# A minibinder against the RskA N-terminal domain

The starting design was a 94-residue, four-helix minibinder set against a Nocardia protein containing an anti-sigma-K factor RskA N-terminal domain.

Target sequence: MNERQVDLAHTVALGSIDDEDHHEVQELLDTEDPALRAEFITEIRRTREALATLATASASQPPAALRSRLLAAIAAEQPPVAS

Starting binder: SDLLEELAKNAKEVLKNADSPEGKEKAEKMIDKYAYLYLKFGGDYEKYKEFMKENREVIRKYIIKKRDPNYPGVDPEEVKRDFEKVKEKIEKLN

This is the structural model for those sequences.
């Protein structure tokens, strides 16, 4: 993966995609090179994991209601059928 | 569309790859960290996005250096120090 493609993966994970980047992301996801696609997806995933390390307080537990809302939102992350 | 949904995307990727008991325990702790981030930003997605834009390069350098300790042109002590400052900015929120 080249430097531009790594940067693009980080942009996806940080949630700051513009229209030009959106097209480039789709081209990478649709590439005929399965190794390149896997590297790109892996970089997105690792970046998302690293974002949690921005949370400095490991001693504090979140309120149970918030944790439950987040778990429910995780379960709801499915492609919408009627979009 | 909102901060809860954004953080849920990140958490779902972590849970998807938790295949072992150790991986599942790590994933549970990561869910707690995402919930903590939600609290610090007060559930404000625009505030979260602005913060990520402002600190994008520091966060990127940290991730790159973590993946490749020999990456040229990046002072490891400066990267570590700058990333700790980003964490401190989050801690001072809310």
């Amino acid at each position: 993966m080249n430097e531009r493609q790594v940067d693009l993966a980080h942009t996806v994970a940080l949630g700051s995609i513009d229209d030009e980047d959106h097209h480039e992301v789709q081209e990478l996801l649709d590439t005929e090179d399965p190794a390149l696609r896997a590297e790109f997806i892996t970089e997105i995933r690792r970046t998302r994991e690293a974002l949690a390390t921005l949370a400095t307080a490991s001693a504090s537990q979140p309120p149970a209601a918030l944790r439950s809302r987040l778990l429910a939102a995780i379960a709801a992350e499915q492609p919408p059928v009627a979009s | 569309s909102d901060l809860l949904e954004e953080l849920a995307k990140n958490a779902k990727e972590v849970l998807k790859n938790a295949d072992s008991p150790e991986g599942k325990e790590k994933a549970e702790k990561m869910i707690d960290k995402y919930a903590y981030l939600y609290l610090k930003f007060g559930g404000d997605y625009e505030k979260y996005k602005e913060f990520m834009k402002e600190n994008r390069e520091v966060i990127r350098k940290y991730i790159i250096k973590k993946r490749d300790p020999n990456y040229p042109g990046v002072d490891p002590e400066e990267v570590k120090r700058d990333f700790e400052k980003v964490k401190e900015k989050i801690e001072k929120l809310n």

All structures and effects on binding described here were computed, not measured.

Binder helices 1 and 2 met the target around Arg48 to Ala55 and Pro62 to Glu77. Helix 3 lay against target Asp7 to Leu14 and Glu43 to Leu54, while helix 4 covered target Leu54. Each step mutated the incumbent, the best design so far, and mutations were carried forward only when they produced a new incumbent.

## Helix ends and the loop

Step 1 made N17D and L39D. Binder Asn17 had grazed target Arg45, and Leu39 had rested on target Pro63 and Leu66. The pair was predicted to be harmless but no improvement, so the incumbent stayed. A new salt bridge to Arg45 may have offset the lost Pro63 contact.

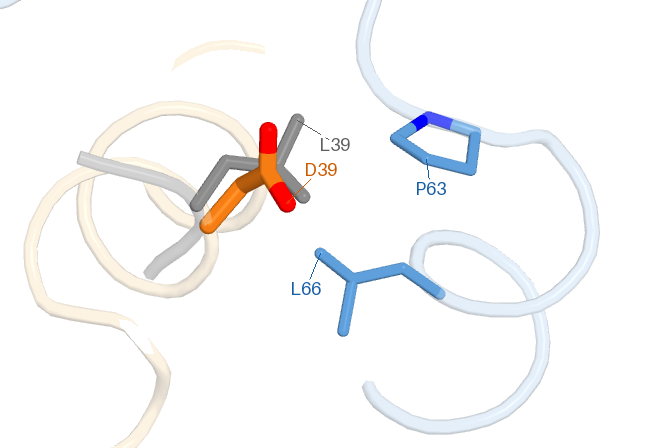
L39D beside target Pro63 and Leu66, with the old side chain gray, the new one orange and target residues blue. These views use one predicted model apiece and draw its polar contacts as dashes; the description keeps to bonds found in a majority of the models.

Step 2 combined A11G, where alanine had touched target Ile74, with Y71H, where a loop tyrosine had hydrogen-bonded to target Glu3. The design came out ahead in the prediction and became the incumbent. Both contacts faded, which does not explain the gain. Resettling may have helped, since binder Ile31 reached target Leu70 and binder Ile59 reached target Leu14.

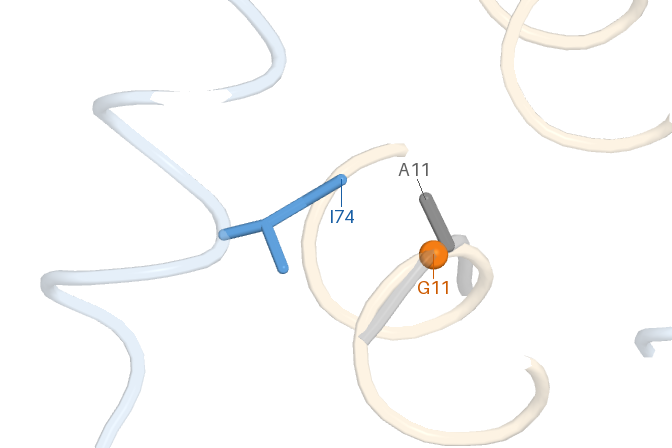
A11G beside target Ile74.

## Along the target's helices

Step 3 introduced L4F and R60Y. Binder Leu4 had lain against target Arg69, Leu70 and Ala73, while Arg60 had salt-bridged target Asp7 and hydrogen-bonded to His10. The result was predicted to be very damaging. Phenylalanine kept leucine's partners, but tyrosine merely leaned on target Val6 and His10, so the lost polar bonds probably contributed.

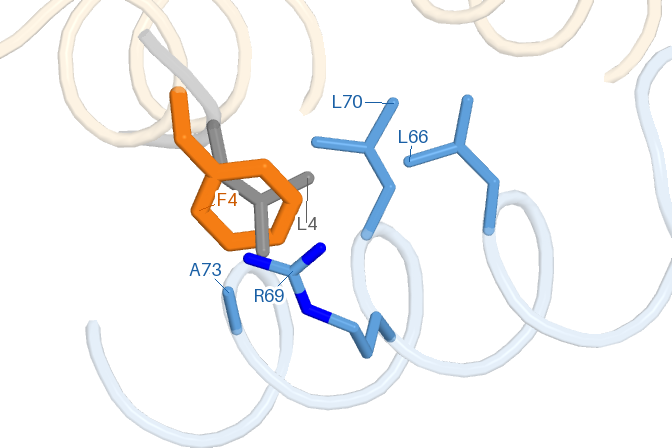
L4F among target Leu66, Arg69, Leu70 and Ala73.

In step 4, M30Y replaced a methionine on target Ala52, and Y38L a tyrosine that touched target Leu66 and hydrogen-bonded to Arg69. This came out far behind in the prediction. Both nonpolar contacts survived, but leucine has no hydroxyl to offer Arg69, one plausible cost.

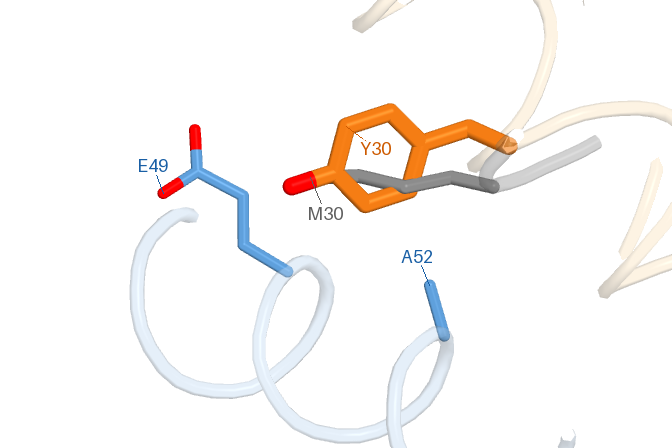
M30Y near target Glu49 and Ala52.

Step 5 paired N17K, at the fringe of target Arg45, with F83V, where the ring had covered target Leu54. The pair was predicted to be very harmful. Lysine stayed peripheral and the shorter valine hardly reached Leu54, probably leaving that hydrophobic surface poorly covered.

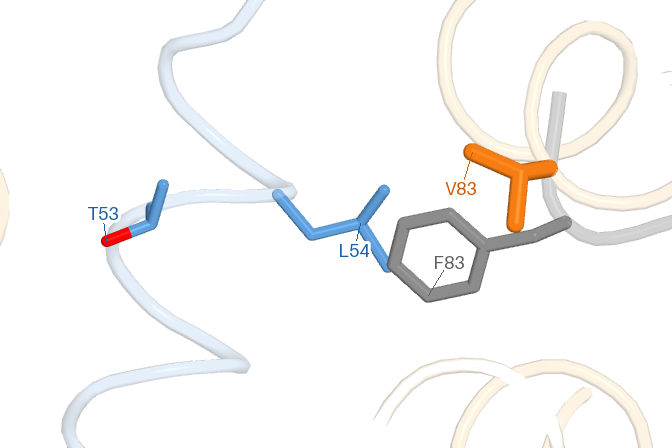
F83V near target Thr53 and Leu54.

Step 6 tried A8I, where alanine had met target Ala73 and Ile74, and I59W, where isoleucine had met target Leu14. The prediction put it far behind. The binder could not be placed reliably, so crowding by the larger side chains is only a guess.

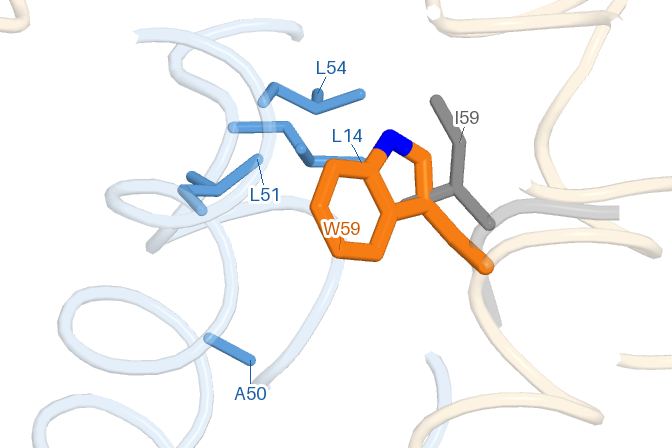
I59W with target Leu14, Ala50, Leu51 and Leu54.

## Helix 3 and its polar partners

Step 7 made Y38T, at the tyrosine contacting target Leu66 and Arg69, and R67H, at a binder arginine that salt-bridged target Glu43 beside Arg46. It came out behind in the prediction. Threonine still touched Leu66 and histidine Arg46, but both seemed too short to keep the polar bonds.

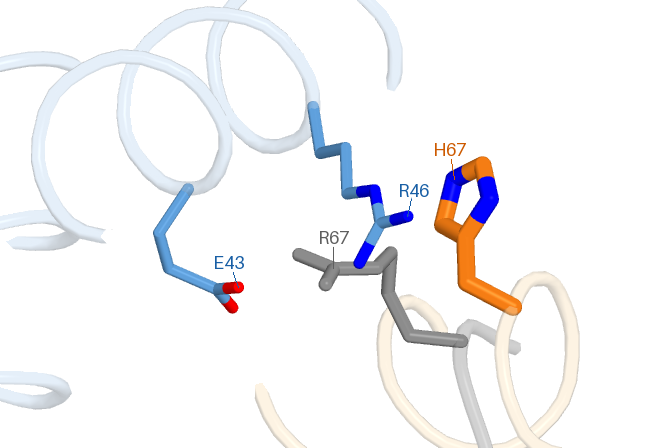
R67H facing target Glu43 and Arg46.

Step 8 brought R56K and I63V. Binder Arg56 had bonded to target Asp7 and Thr11, and Ile63 had touched target Thr47. The pair was predicted to be advantageous and joined A11G and Y71H in the incumbent. Lysine lost a hydrogen bond to the Asp7 backbone but kept the salt bridge and the Thr11 bond, adding target Leu14. Valine touched target Arg46 as well as Thr47. Smaller side chains may have seated the helix better, though neither mutation was tested alone.

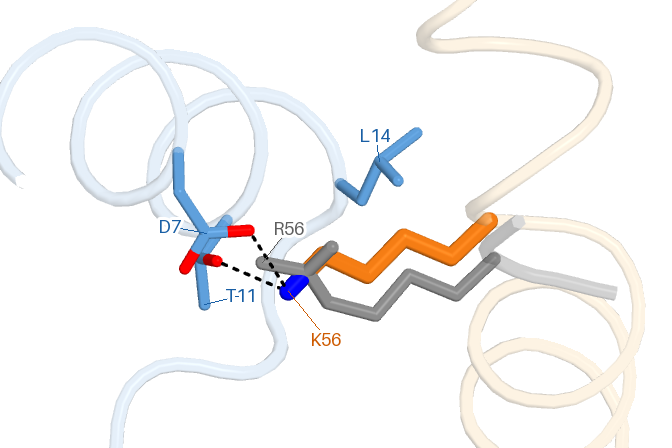
R56K with target Asp7, Thr11 and Leu14.

In step 9, A35G changed an alanine on target Pro62 and Leu66, and R60V the arginine bonded to target Asp7 and His10. Together they were predicted to be severely damaging. Glycine only skimmed the surface and valine just rested on His10, suggesting costs in both packing and charge pairing.

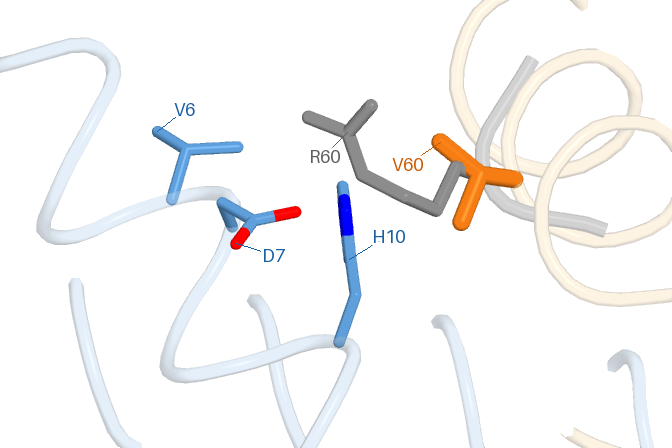
R60V near target Val6, Asp7 and His10.

## Helices 1 and 2 and neighbouring contacts

Step 10 combined L4Y, at the leucine on target Arg69, Leu70 and Ala73, with E6Q, at a glutamate brushing target Val12 to Gly15. It fell far behind in the prediction. Tyrosine bonded to the Arg69 backbone and glutamine met Gly15, but binder Ala8 lost target Ala73 and Ile74, as if the ring had lifted helix 1.

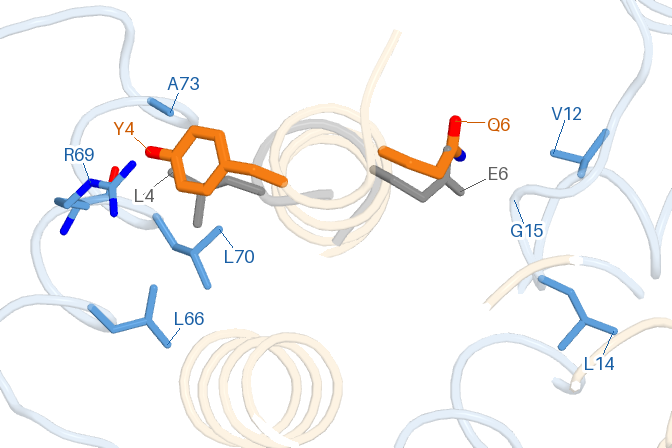
L4Y and E6Q with target Val12, Gly15, Arg69, Leu70 and Ala73.

Step 11 placed L4F on that same Arg69, Leu70 and Ala73 patch, with M52L where methionine had touched target Leu14 and Leu51. This was predicted to be harmful. Both positions kept their partners and phenylalanine added target Leu66, yet binder Ala8 again lost its contacts, a possible cause.

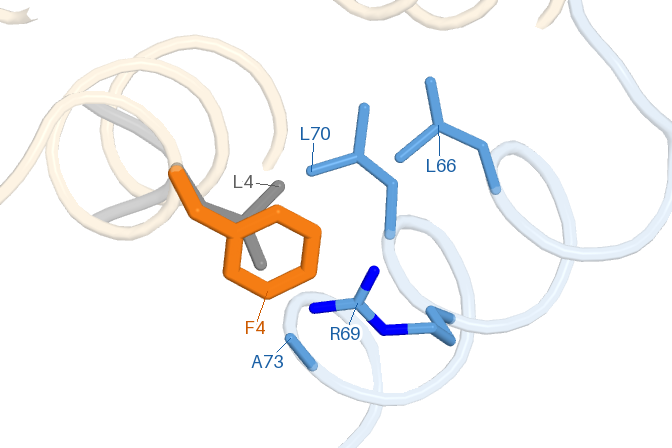
L4F against target Leu66, Arg69, Leu70 and Ala73.

Step 12 made L37W, where leucine had touched target Ala55, and K56R, where lysine had engaged target Asp7, Thr11 and Leu14. The design came out far behind in the prediction. Arginine kept those partners, while tryptophan added target Leu51 and Leu54. Since earlier incumbents carried this arginine, the bulky tryptophan is the likelier cause.

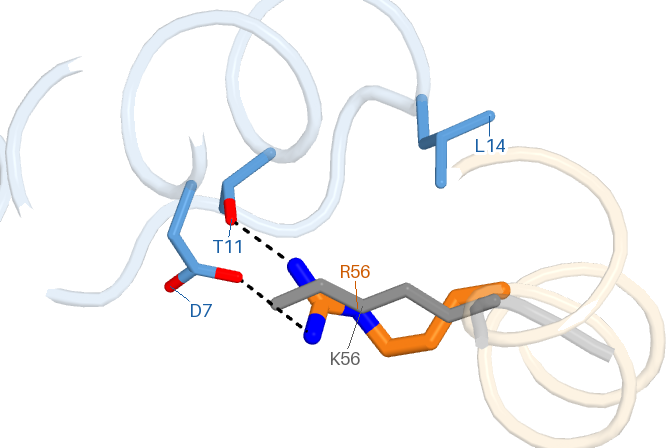
K56R with target Asp7, Thr11 and Leu14.

Step 13 introduced D32Q and K33W. Binder Asp32 had touched target Pro62 and salt-bridged the target's Arg67, while Lys33 had lain on target Ala52 and Ala55. The mutations were predicted to be very harmful. Tryptophan spread over target Leu51, Leu54 and Ala55, but glutamine held no lasting contact. The new packing apparently could not replace the charge pair.

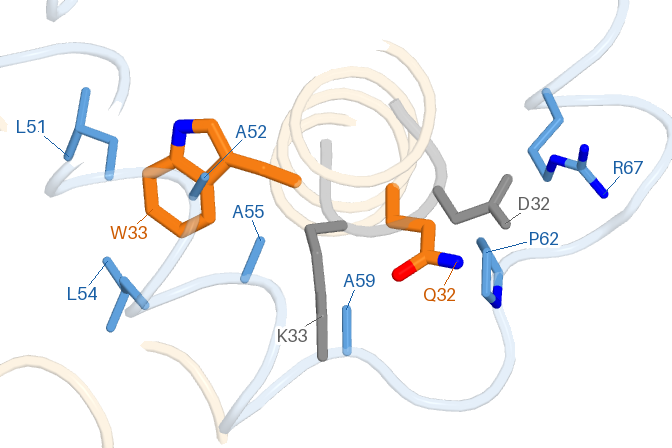
K33W and D32Q with target Leu51, Leu54, Ala55, Pro62 and Arg67.

## Charged and nonpolar sites across the interface

In step 14, K12E replaced a lysine that touched target Ile74 and bonded to the Glu77 backbone, and F83E replaced the ring on target Leu54. The prediction placed it far behind. Binder Glu12 added target Gln78 but lost the bond, and binder Glu83 scarcely reached Leu54. Negative charge probably suited neither an acidic neighbour nor a nonpolar one.

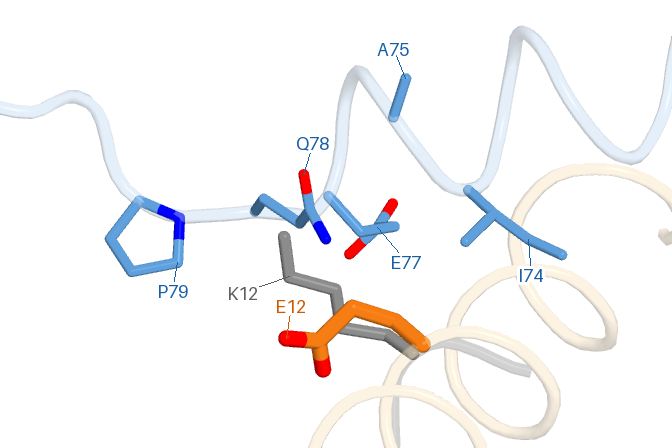
K12E near target Ile74, Glu77 and Gln78.

Step 15 paired M52E, at the methionine on target Leu14 and Leu51, with R67A, at the arginine against target Glu43 and Arg46. It was predicted to be highly damaging. Glutamate bonded to target Ser16 but left Leu51, and alanine gave up the Glu43 salt bridge. Either loss could have mattered.

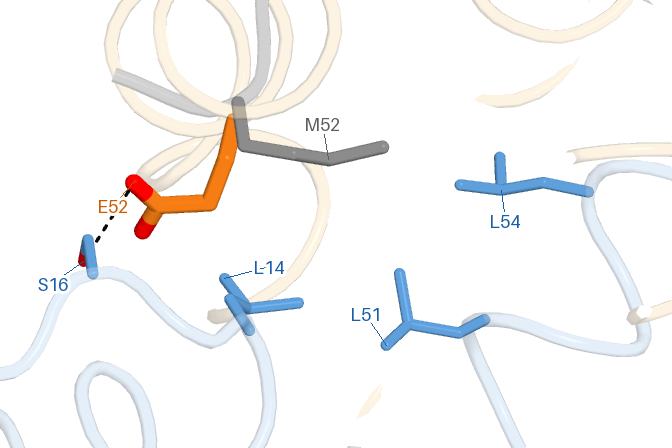
M52E among target Leu14, Ser16, Leu51 and Leu54.

Step 16 tried A35F, at the alanine on target Pro62 and Leu66, and R67Y, at the arginine paired with target Glu43. This came out far behind in the prediction. Phenylalanine traded target Leu66 for Leu70, and tyrosine traded the salt bridge for a hydrogen bond to target Glu49. The rings may have disturbed a close fit.

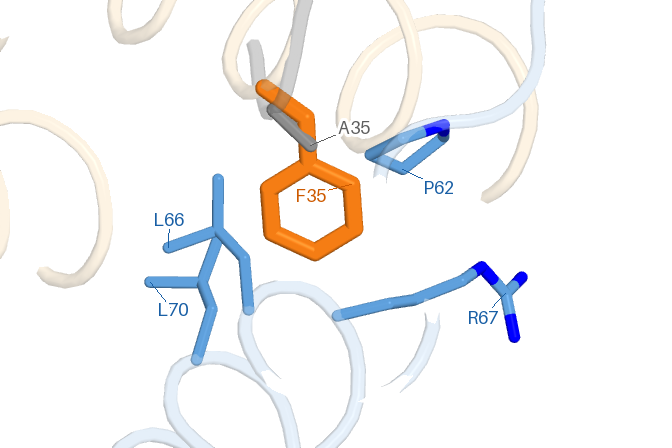
A35F among target Pro62, Leu66, Arg67 and Leu70.

Step 17 made N10Q, where asparagine had hydrogen-bonded to target Arg48, and K56N, where lysine had bonded to target Asp7 and Thr11. The pair was predicted to be strongly harmful. Glutamine still touched Arg48 and the new asparagine target Leu14, but those polar bonds vanished, suggesting that reach and charge mattered.

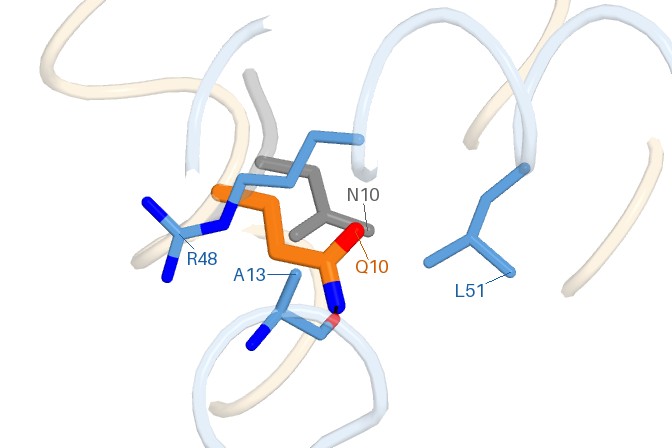
N10Q near target Ala13, Arg48 and Leu51.

Step 18 combined L4F, at the leucine on target Arg69, Leu70 and Ala73, with R60K, at the arginine bonded to target Asp7 and His10. It came out behind in the prediction. Phenylalanine kept its patch, but binder Ala8 lost contact. Lysine only rested on His10, so positive charge alone seemed insufficient to hold Asp7.

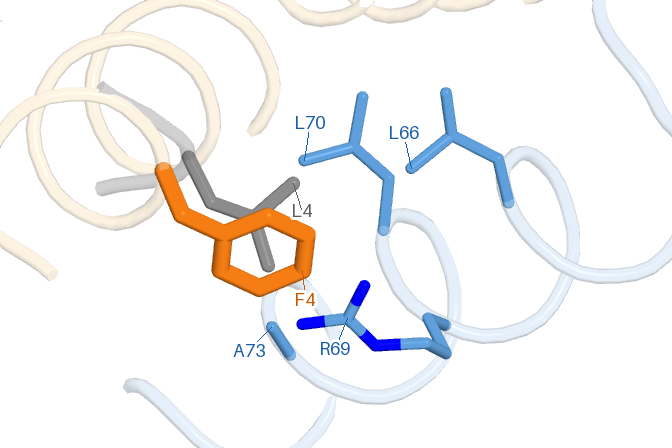
L4F beside target Leu66, Arg69, Leu70 and Ala73.

In step 19, R60Y and R67Q replaced the arginines paired with target Asp7 and Glu43. The change was predicted to be damaging. Tyrosine lay on target Val6 and His10, and glutamine hydrogen-bonded to target Arg46, probably a poor exchange for the salt bridges.

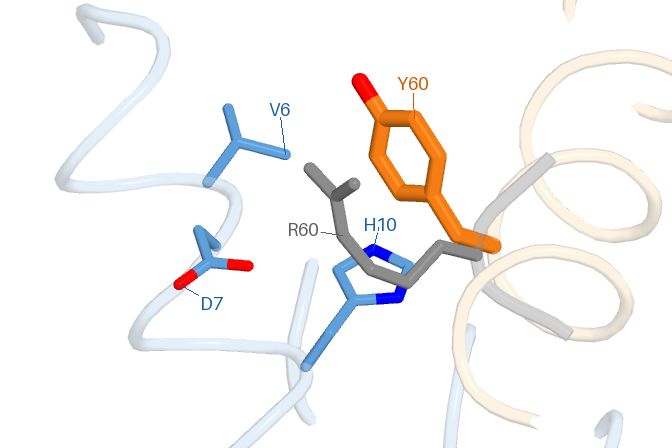
R60Y with target Val6, Asp7 and His10.

## The whole interface

The best design came from step 8 and carried A11G, R56K, I63V and Y71H. It finished far ahead of the start in the prediction, with a confidently modelled interface.

Final binder: SDLLEELAKNGKEVLKNADSPEGKEKAEKMIDKYAYLYLKFGGDYEKYKEFMKENKEVIRKYVIKKRDPNHPGVDPEEVKRDFEKVKEKIEKLN

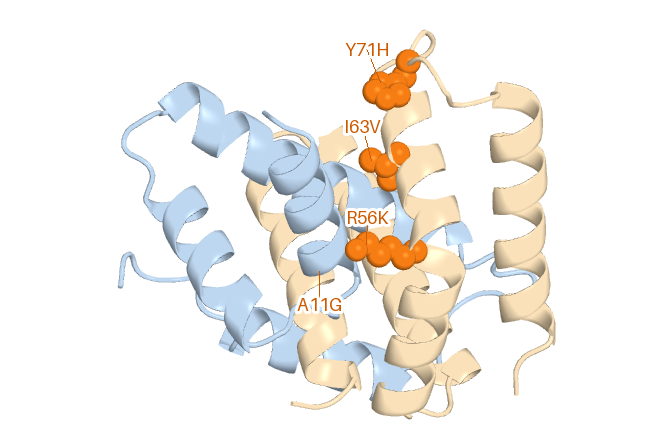
The final complex, with the target pale blue, the binder pale orange and side chains that differ from the start as orange spheres.

Because mutations came in pairs, lessons about single positions remain inferences. The predictions favored positive side chains along binder helix 3: lysine at 56 for target Asp7 and Thr11, arginine at 60 for target Asp7 and His10, and arginine at 67 for target Glu43. They also favored keeping binder Asn10, Lys12 and Asp32 opposite target Arg48, Glu77 and Arg67, respectively.

For nonpolar surfaces, they favored binder Phe83 on target Leu54, Tyr38 on target Leu66 and Met52 on target Leu14 and Leu51, with leucine at binder position 4 and small residues at 8, 11, 35 and 63.

The predictions argued against giving up salt bridges, putting acids at binder positions 52 or 83, and adding bulky rings to helices 1 and 2. Every aromatic at position 4 coincided with binder Ala8 losing its packing, a reminder that a larger side chain can keep its own contacts while a neighbour's disappear.